# Recognition of a four-helix bundle copper-binding protein by a minibinder

The surface covered by this binder lies along the helices of its target, a four-helix bundle copper-binding protein from Pseudomonadota. Small side chains line one end, valine and leucine form a nonpolar middle bordered by acidic groups, and a tyrosine stands among basic residues at the other end. The binder has 64 residues and three helices. All structures and outcomes described here come from a predictive model, and real binding may differ.

Target sequence: MPGVRQTAALQGCIVDCLECYSLCKQEAMNRCLEAGGPHVRPDHFRLMDDCAGICRTAADFMLSSSSFYPKVCAVCAEICDACAQSCEDIGGMDDCARACRGCAQSCRRLELPPSRGQRFG

Starting binder sequence: SEAFRRKQQEYARMMSIDELKEWIEKVKRIIARLKASGEDNAVHIGRNEQLLEVVKAELARQTA

Computed backbone of the complex, before any changes:
Amino acid sequence: MPGVRQTAALQGCIVDCLECYSLCKQEAMNRCLEAGGPHVRPDHFRLMDDCAGICRTAADFMLSSSSFYPKVCAVCAEICDACAQSCEDIGGMDDCARACRGCAQSCRRLELPPSRGQRFG
Amino acid sequence: SEAFRRKQQEYARMMSIDELKEWIEKVKRIIARLKASGEDNAVHIGRNEQLLEVVKAELARQTA
């Protein structure tokens, strides 16, 4: 049965996803493009874009109470970790790296099935 | 949206004064970035503006 702890984790995850989305989008389209060099390396830039997209998608699924949000959160956590690692490797992207790490942690709290029995189709 | 607001209120009541203050600043930054993004984020902007009001009201309640 969902309880107060599940509700808190869900609301926190939605906020963390929207922070990660908005910050990754802003950083990619402004700071990374302005800085050039390693900040626009295709694999890094693609991870930033992937992270922004999956975080917004995860927020949408959670807000709609989709029964698929735990699976979306699992993918979101993996992409956010990869994006955070890329930000850390490049340097100078501390805010983005922190937002991605926080989002990944929040998503992991929701990616596990809540019970053995299926509650929803 | 009333059911969603109630869930936001439940969540805010679980937070300390320091956590509420940090959340207000975080939500303000999220709203600003969403407005500046150039993408259609009207739904997320509206829900975060509602969340901001809920968190501010709870902070006022705890500090009254």
């Amino acid at each position: 049965m969902p309880g107060v702890r599940q509700t808190a984790a869900l609301q926190g995850c939605i906020v963390d996803c929207l922070e990660c989305y908005s910050l990754c989008k802003q950083e990619a389209m402004n700071r990374c493009l302005e800085a050039g060099g390693p900040h626009v390396r295709p694999d890094h830039f693609r991870l930033m874009d992937d992270c922004a997209g999956i975080c917004r998608t995860a927020a949408d699924f959670m807000l709609s109470s989709s029964s698929f949000y735990p699976k979306v959160c699992a993918v979101c956590a993996e992409i956010c970790d990869a994006c955070a690692q890329s930000c850390e490797d490049i340097g100078g992207m501390d805010d983005c790296a922190r937002a991605c790490r926080g989002c990944a942690q929040s998503c992991r709290r929701l990616e596990l099935p809540p019970s053995r029995g299926q509650r929803f189709g | 949206s009333e059911a969603f607001r109630r869930k936001q209120q439940e969540y805010a009541r679980m937070m300390s004064i320091d956590e509420l203050k940090e959340w207000i600043e975080k939500v303000k930054r999220i709203i600003a970035r969403l407005k500046a993004s150039g993408e259609d984020n009207a739904v997320h902007i509206g829900r975060n503006e509602q969340l901001l009001e809920v968190v501010k009201a709870e902070l006022a309640r705890q500090t009254a």

Each candidate makes one substitution in the binder and is compared with the best design so far.

## Leu34Ala

Leu34, in the binder's second helix, rests against target Tyr21. Shortening it to alanine is predicted to be severely damaging. The binder can no longer be placed reliably, which suggests that the fit of leucine against the aromatic ring helps anchor it.

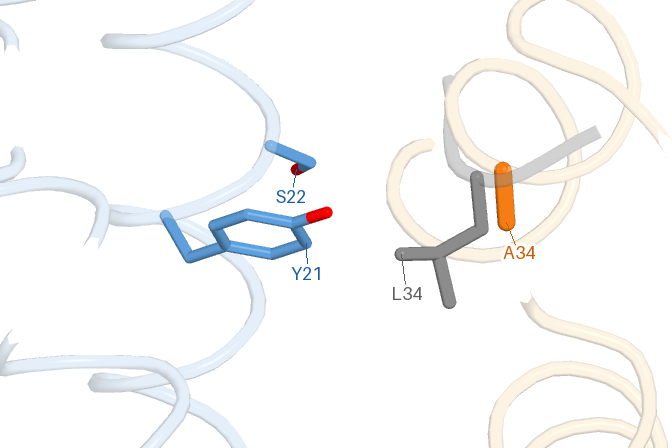
Leu34Ala is overlaid on the earlier pose near target Tyr21 and Ser22, with the old side chain gray, the new one orange and target residues blue. In every panel, a dashed line is a polar contact in that particular model; the text follows the consensus of the predictions, so the two can differ.

## Trp23Arg

Arginine replaces Trp23, a second-helix residue lying against target Val15. The calculation favors this candidate, and Trp23Arg is carried forward. Arginine keeps the Val15 contact, so the contacts alone do not explain the gain. Its hydrocarbon stem may cover the valine adequately while its charged tip suits the surrounding water.

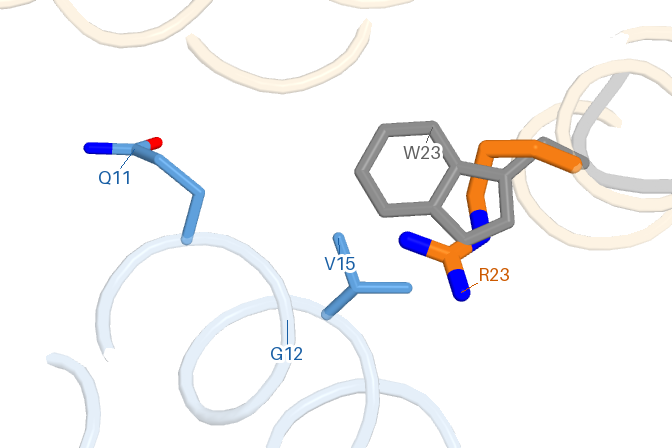
Trp23Arg is shown with target Gln11, Gly12 and Val15.

## Tyr11Ala

In the binder's first helix, Tyr11 covers target Ala8, Gln11 and Gly12. Alanine here is predicted to be advantageous and joins Arg23 in the best design so far. It still meets Ala8 and Gln11 but gives up Gly12. A methyl group may let the helices settle together more comfortably than a bulky ring does.

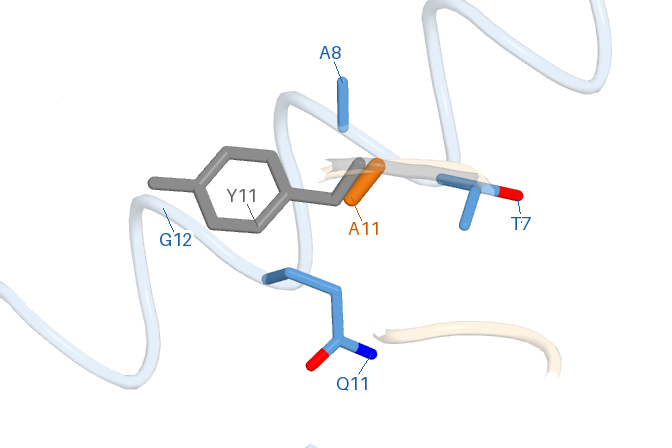
Tyr11Ala is shown with target Thr7, Ala8, Gln11 and Gly12.

## Glu10Asp

Glu10 of the first helix brushes target Val4 and Thr7. Aspartate is predicted to be tolerated, without benefit, and is not retained. The shorter side chain keeps only a faint contact with Val4. With the charge preserved and the original contacts marginal, little seems to be at stake.

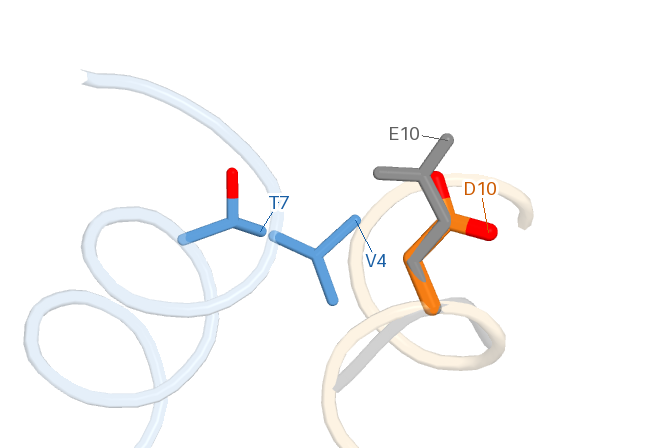
Glu10Asp is shown with target Val4 and Thr7.

## Phe4Gln

Near the start of the binder, Phe4 leans on target Leu63. Its replacement by glutamine is favored by the calculation and is kept alongside Ala11 and Arg23. Gln4 only grazes target Gln11 and Leu63, so the gain comes despite reduced nonpolar contact. A polar side chain may be better suited to this edge of the interface.

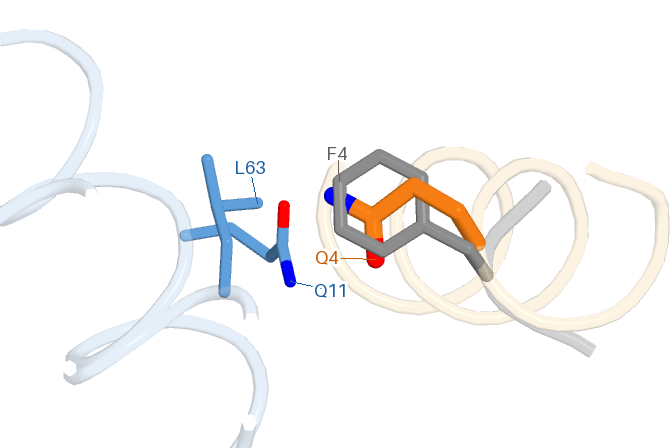
Phe4Gln is shown with target Gln11 and Leu63.

## Asn41Asp

Asn41, in the loop between the binder's second and third helices, hydrogen-bonds to target Tyr21 and Arg56. The calculation is indifferent to aspartate here, and asparagine stays. Asp41 lies against Tyr21, keeps that hydrogen bond and forms a salt bridge with Arg56, while binder Glu39 loses its bond to Tyr21. Gain and loss may cancel.

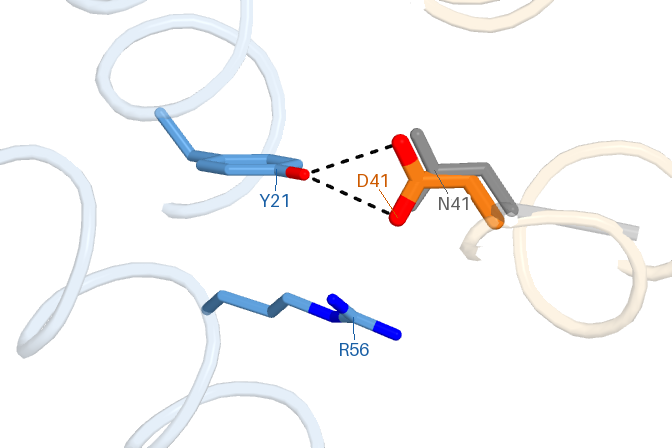
Asn41Asp is shown with target Tyr21 and Arg56.

## Asn48Ile

In the third helix, Asn48 makes glancing contact with target Leu18. The isoleucine candidate is disfavored and set aside. Ile48 sits more fully against Leu18, and binder His44 gains contact with target Arg56, but binder Asn41 loses its hydrogen bond to that arginine. The added packing apparently fails to repay the disturbance of the loop.

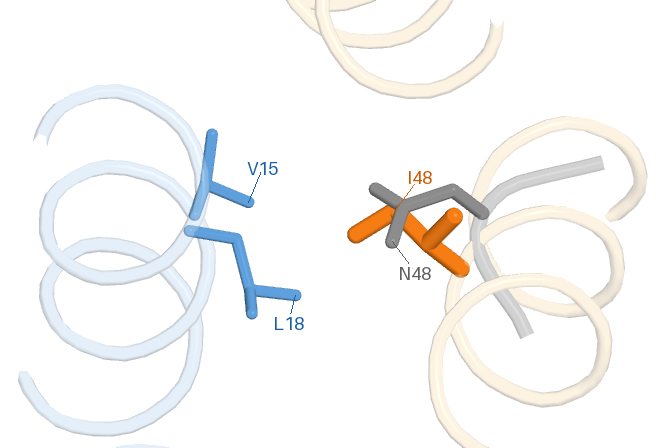
Asn48Ile is shown with target Val15 and Leu18.

## Leu51Asp

Leu51, farther along the third helix, just reaches target Val15. Aspartate is predicted to be neutral and is not adopted. It remains at the fringe of Val15, while binder Arg47 gains a hydrogen bond to target Gln11 and contact with target Ile14. The position is probably peripheral enough to accept a charge.

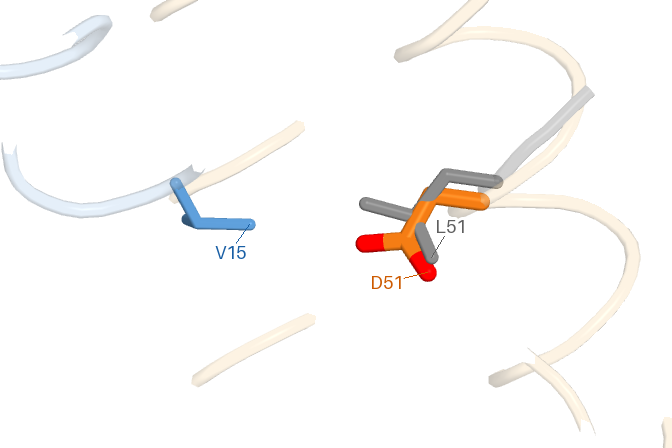
Leu51Asp is shown with target Val15.

## Leu34Tyr

This candidate puts tyrosine in place of binder Leu34, the partner of target Tyr21. It is strongly disfavored, and leucine remains. As with alanine, the model finds no dependable arrangement of the complex. Since both a smaller and a larger residue fare badly, the site appears to select for leucine's size and shape.

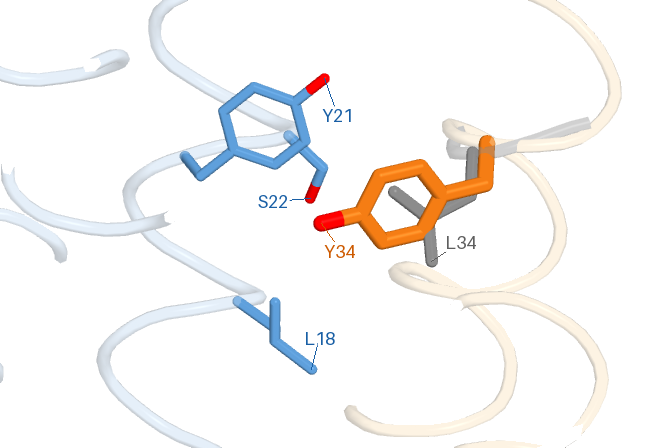
Leu34Tyr is overlaid on the earlier pose near target Leu18, Tyr21 and Ser22.

## His44Lys

His44 of the third helix touches target Leu18 and hydrogen-bonds to target Asp60. Lysine is predicted to be highly damaging and is dropped. The binder's placement becomes too uncertain to assign contacts. Although lysine could in principle pair with aspartate, a flexible charged chain seems a poor substitute for the compact ring.

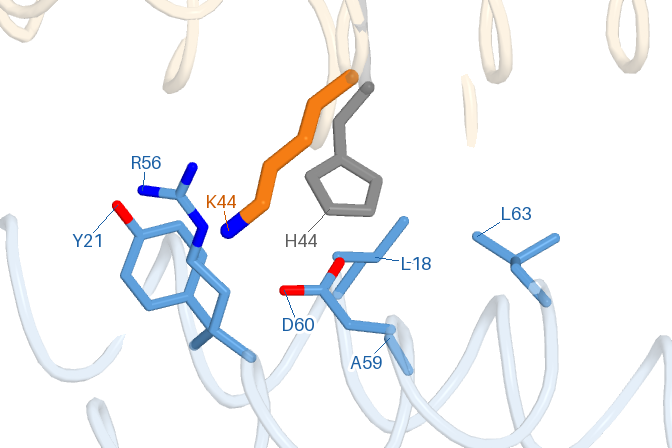
His44Lys is overlaid on the earlier pose near target Leu18, Tyr21, Arg56 and Asp60.

## Lys7Ala

Lys7, in the first helix, lies along target Thr7. Trimming it to alanine leaves the prediction essentially unchanged, so lysine is kept. Ala7 has only slight contact with target Thr7 and Gln11, implying that the long side chain contributes little on balance.

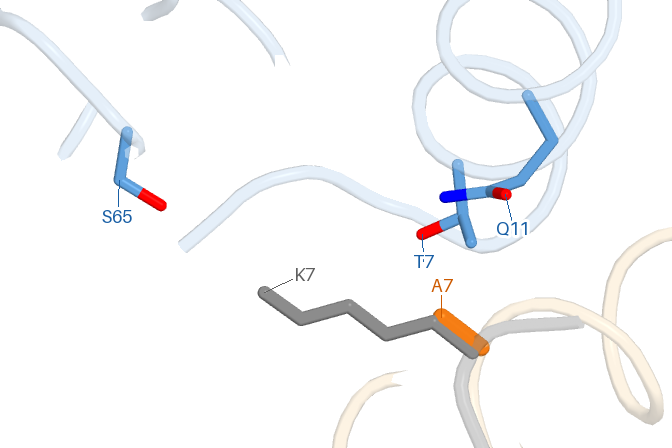
Lys7Ala is shown with target Thr7, Gln11 and Ser65.

## His44Ser

Serine takes the place of binder His44, which spans target Leu18 and Asp60. The calculation heavily disfavors the substitution, and it is discarded. Ser44 has no persistent contact with the target. The binder's loop also loses the hydrogen bonds from the Asp40 backbone to target Arg56 and from Asn41 to target Tyr21. Serine is polar but probably too short to reach histidine's partners.

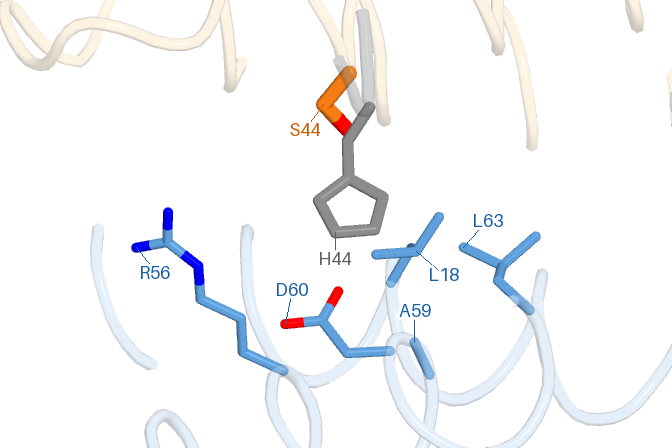
His44Ser is shown with target Leu18, Arg56, Ala59, Asp60 and Leu63.

## Glu39Val

From the binder's loop, Glu39 hydrogen-bonds to target Tyr21 and lies against target Lys25, forming a salt bridge. Valine is predicted to be damaging and is not carried forward. Only a light touch on Tyr21 survives. The likely cost is the carboxylate, which complements both a hydroxyl donor and a positive charge.

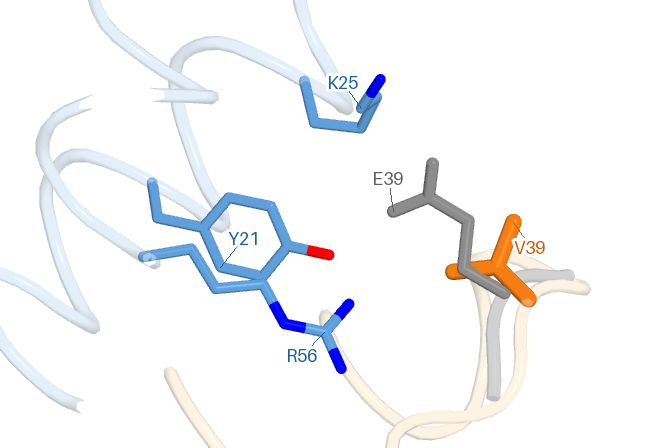
Glu39Val is shown with target Tyr21, Lys25 and Arg56.

## Asn41Phe

Phenylalanine replaces binder Asn41, whose amide bonds to target Tyr21 and Arg56. This candidate is sharply disfavored, leaving asparagine in place. The ring touches both residues without hydrogen-bonding to either. Binder Glu39 also loses its bond to Tyr21 and its salt bridge to target Lys25, and the backbone of binder Asp40 releases Arg56. Nonpolar bulk seems to disrupt the whole polar network.

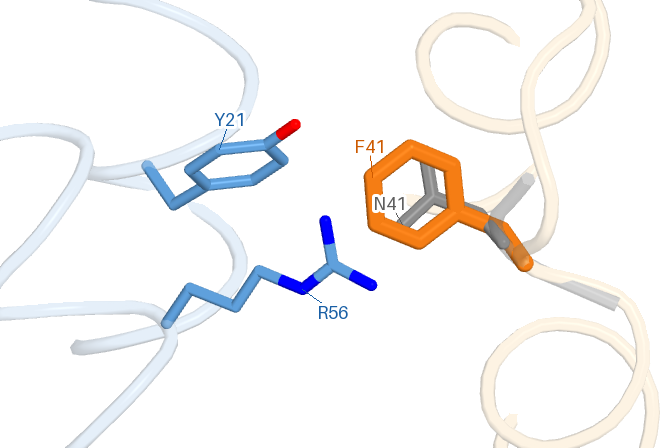
Asn41Phe is shown with target Tyr21 and Arg56.

## His44Val

Binder His44, with its contacts to target Leu18 and Asp60, is exchanged for valine. The substitution is predicted to be damaging, though less so than lysine or serine, and histidine stays. Val44 keeps the Leu18 contact but cannot bond to Asp60, and the same loop hydrogen bonds disappear as with serine. Nonpolar packing thus appears to supply only part of histidine's contribution.

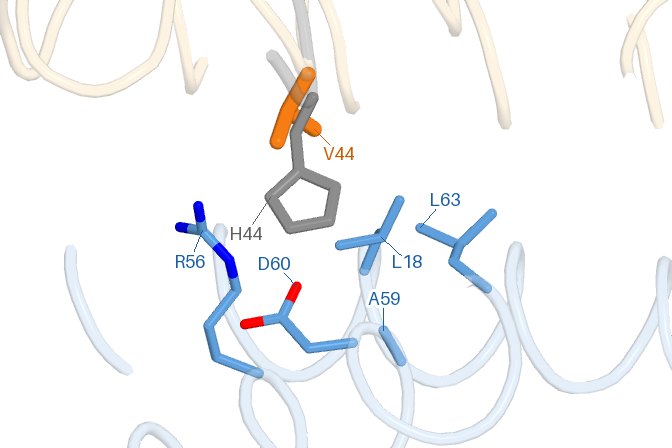
His44Val is shown with target Leu18, Arg56, Ala59, Asp60 and Leu63.

## Arg33Ser

Arg33 stretches from the second helix across target Ser22, Leu23 and Gln26. Serine here is strongly disfavored by the calculation and is not kept. It touches Ser22 and hydrogen-bonds to Gln26, and binder Leu34 now meets Ser22 too, but the Leu23 contact is gone. The broad coverage of arginine probably matters more than the added hydrogen bond.

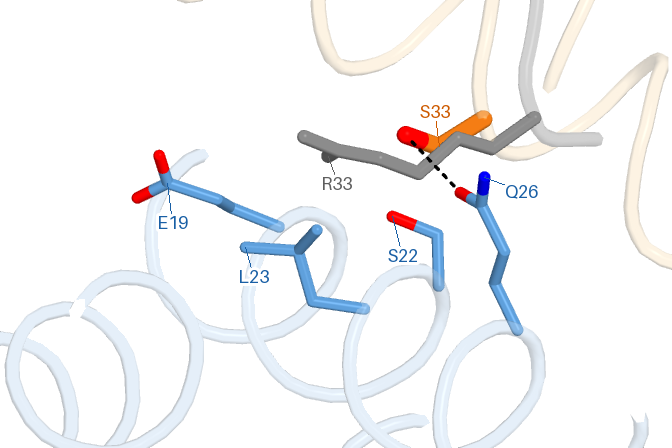
Arg33Ser is shown with target Glu19, Ser22, Leu23 and Gln26.

## Arg29Asn

Arg29, also in the second helix, forms a salt bridge with target Glu19. Asparagine is predicted to be tolerated, with no gain, and the best design so far stands. Asn29 makes no lasting contact with the target. The bridge may be dispensable because binder Lys26 also pairs with Glu19.

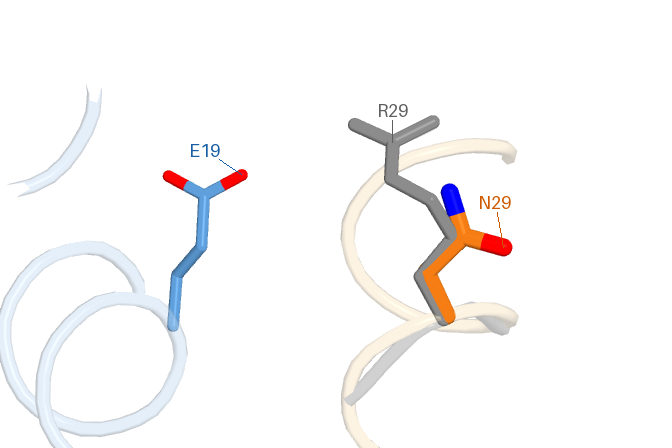
Arg29Asn is shown with target Glu19.

## Val27Tyr

Val27 of the second helix skims target Val15. Enlarging it to tyrosine is predicted to be very damaging, and valine is retained. Tyr27 makes fuller contact with Val15, and binder His44 reaches target Ala59. However, binder Ala11 parts from target Ala8 and Gln11, and binder Met14 from target Val4. The ring may act as a wedge that displaces the first helix.

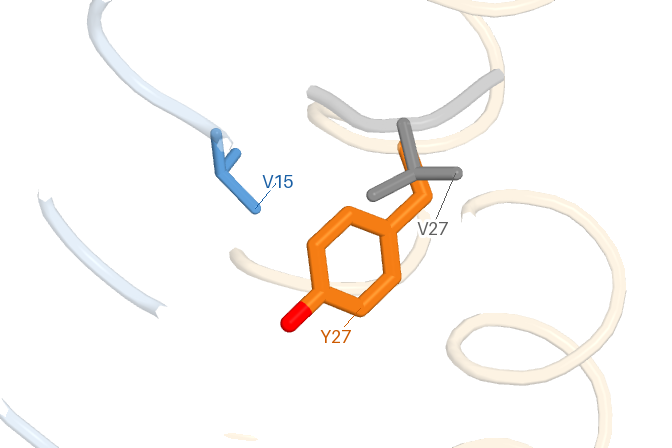
Val27Tyr is shown with target Val15.

## Glu10Phe

In the best design so far, Glu10 sits against target Val4 and Thr7, more closely than before Phe4Gln. The calculation strongly disfavors phenylalanine here, so glutamate stays. No reliable placement emerges, leaving no contacts to explain the result. Given that aspartate is tolerated in an earlier design, either added bulk or lost charge could be responsible.

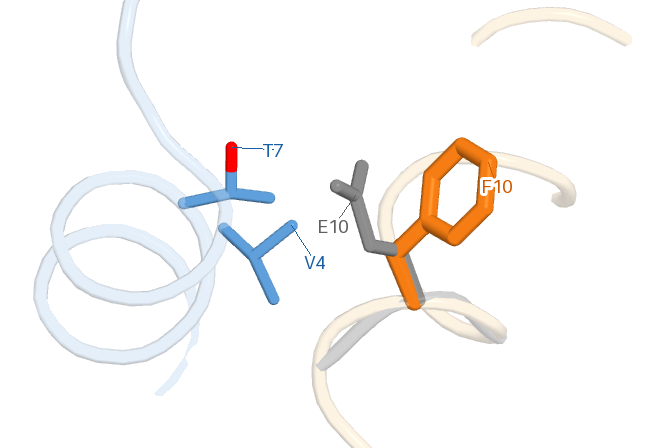
Glu10Phe is overlaid on the earlier pose near target Val4 and Thr7.

## Phe4Gln, Tyr11Ala and Trp23Arg together

The best design overall carries these three substitutions. It is strongly favored over the starting binder, and its interface is predicted with confidence.

Final binder sequence: SEAQRRKQQEAARMMSIDELKERIEKVKRIIARLKASGEDNAVHIGRNEQLLEVVKAELARQTA

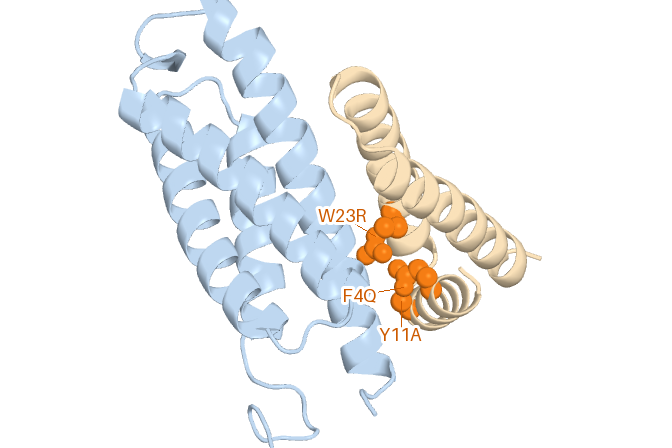
The final complex shows the target in pale blue and the binder in pale orange, with the side chains changed by Phe4Gln, Tyr11Ala and Trp23Arg as orange spheres.

## What this surface asks of a binder

The predictions favor a closely fitted set of side chains around target Leu18 and Tyr21. On the binder, these are a medium-sized aliphatic Leu34 against Tyr21, a long Arg33 across target Ser22, Leu23 and Gln26, and a His44 that combines packing against Leu18 with a hydrogen bond to target Asp60. The binder's loop does best with polar partners for target Tyr21, Lys25 and Arg56: glutamate at position 39 and asparagine or aspartate at 41. Binder Met14, Lys26 and Ile30 also line the modelled interface, but their importance is untested.

Elsewhere on the binder, the calculation prefers small or polar residues to aromatic ones, with glutamine at 4, alanine at 11 and arginine at 23. Positions 7, 29 and 51 tolerate the substitutions tried. The predictions argue against aromatic bulk at binder positions 10, 27, 34 and 41, against shortening residues 33, 34 or 44, and against gaining nonpolar contact, as at 48, at the expense of the loop's hydrogen bonds.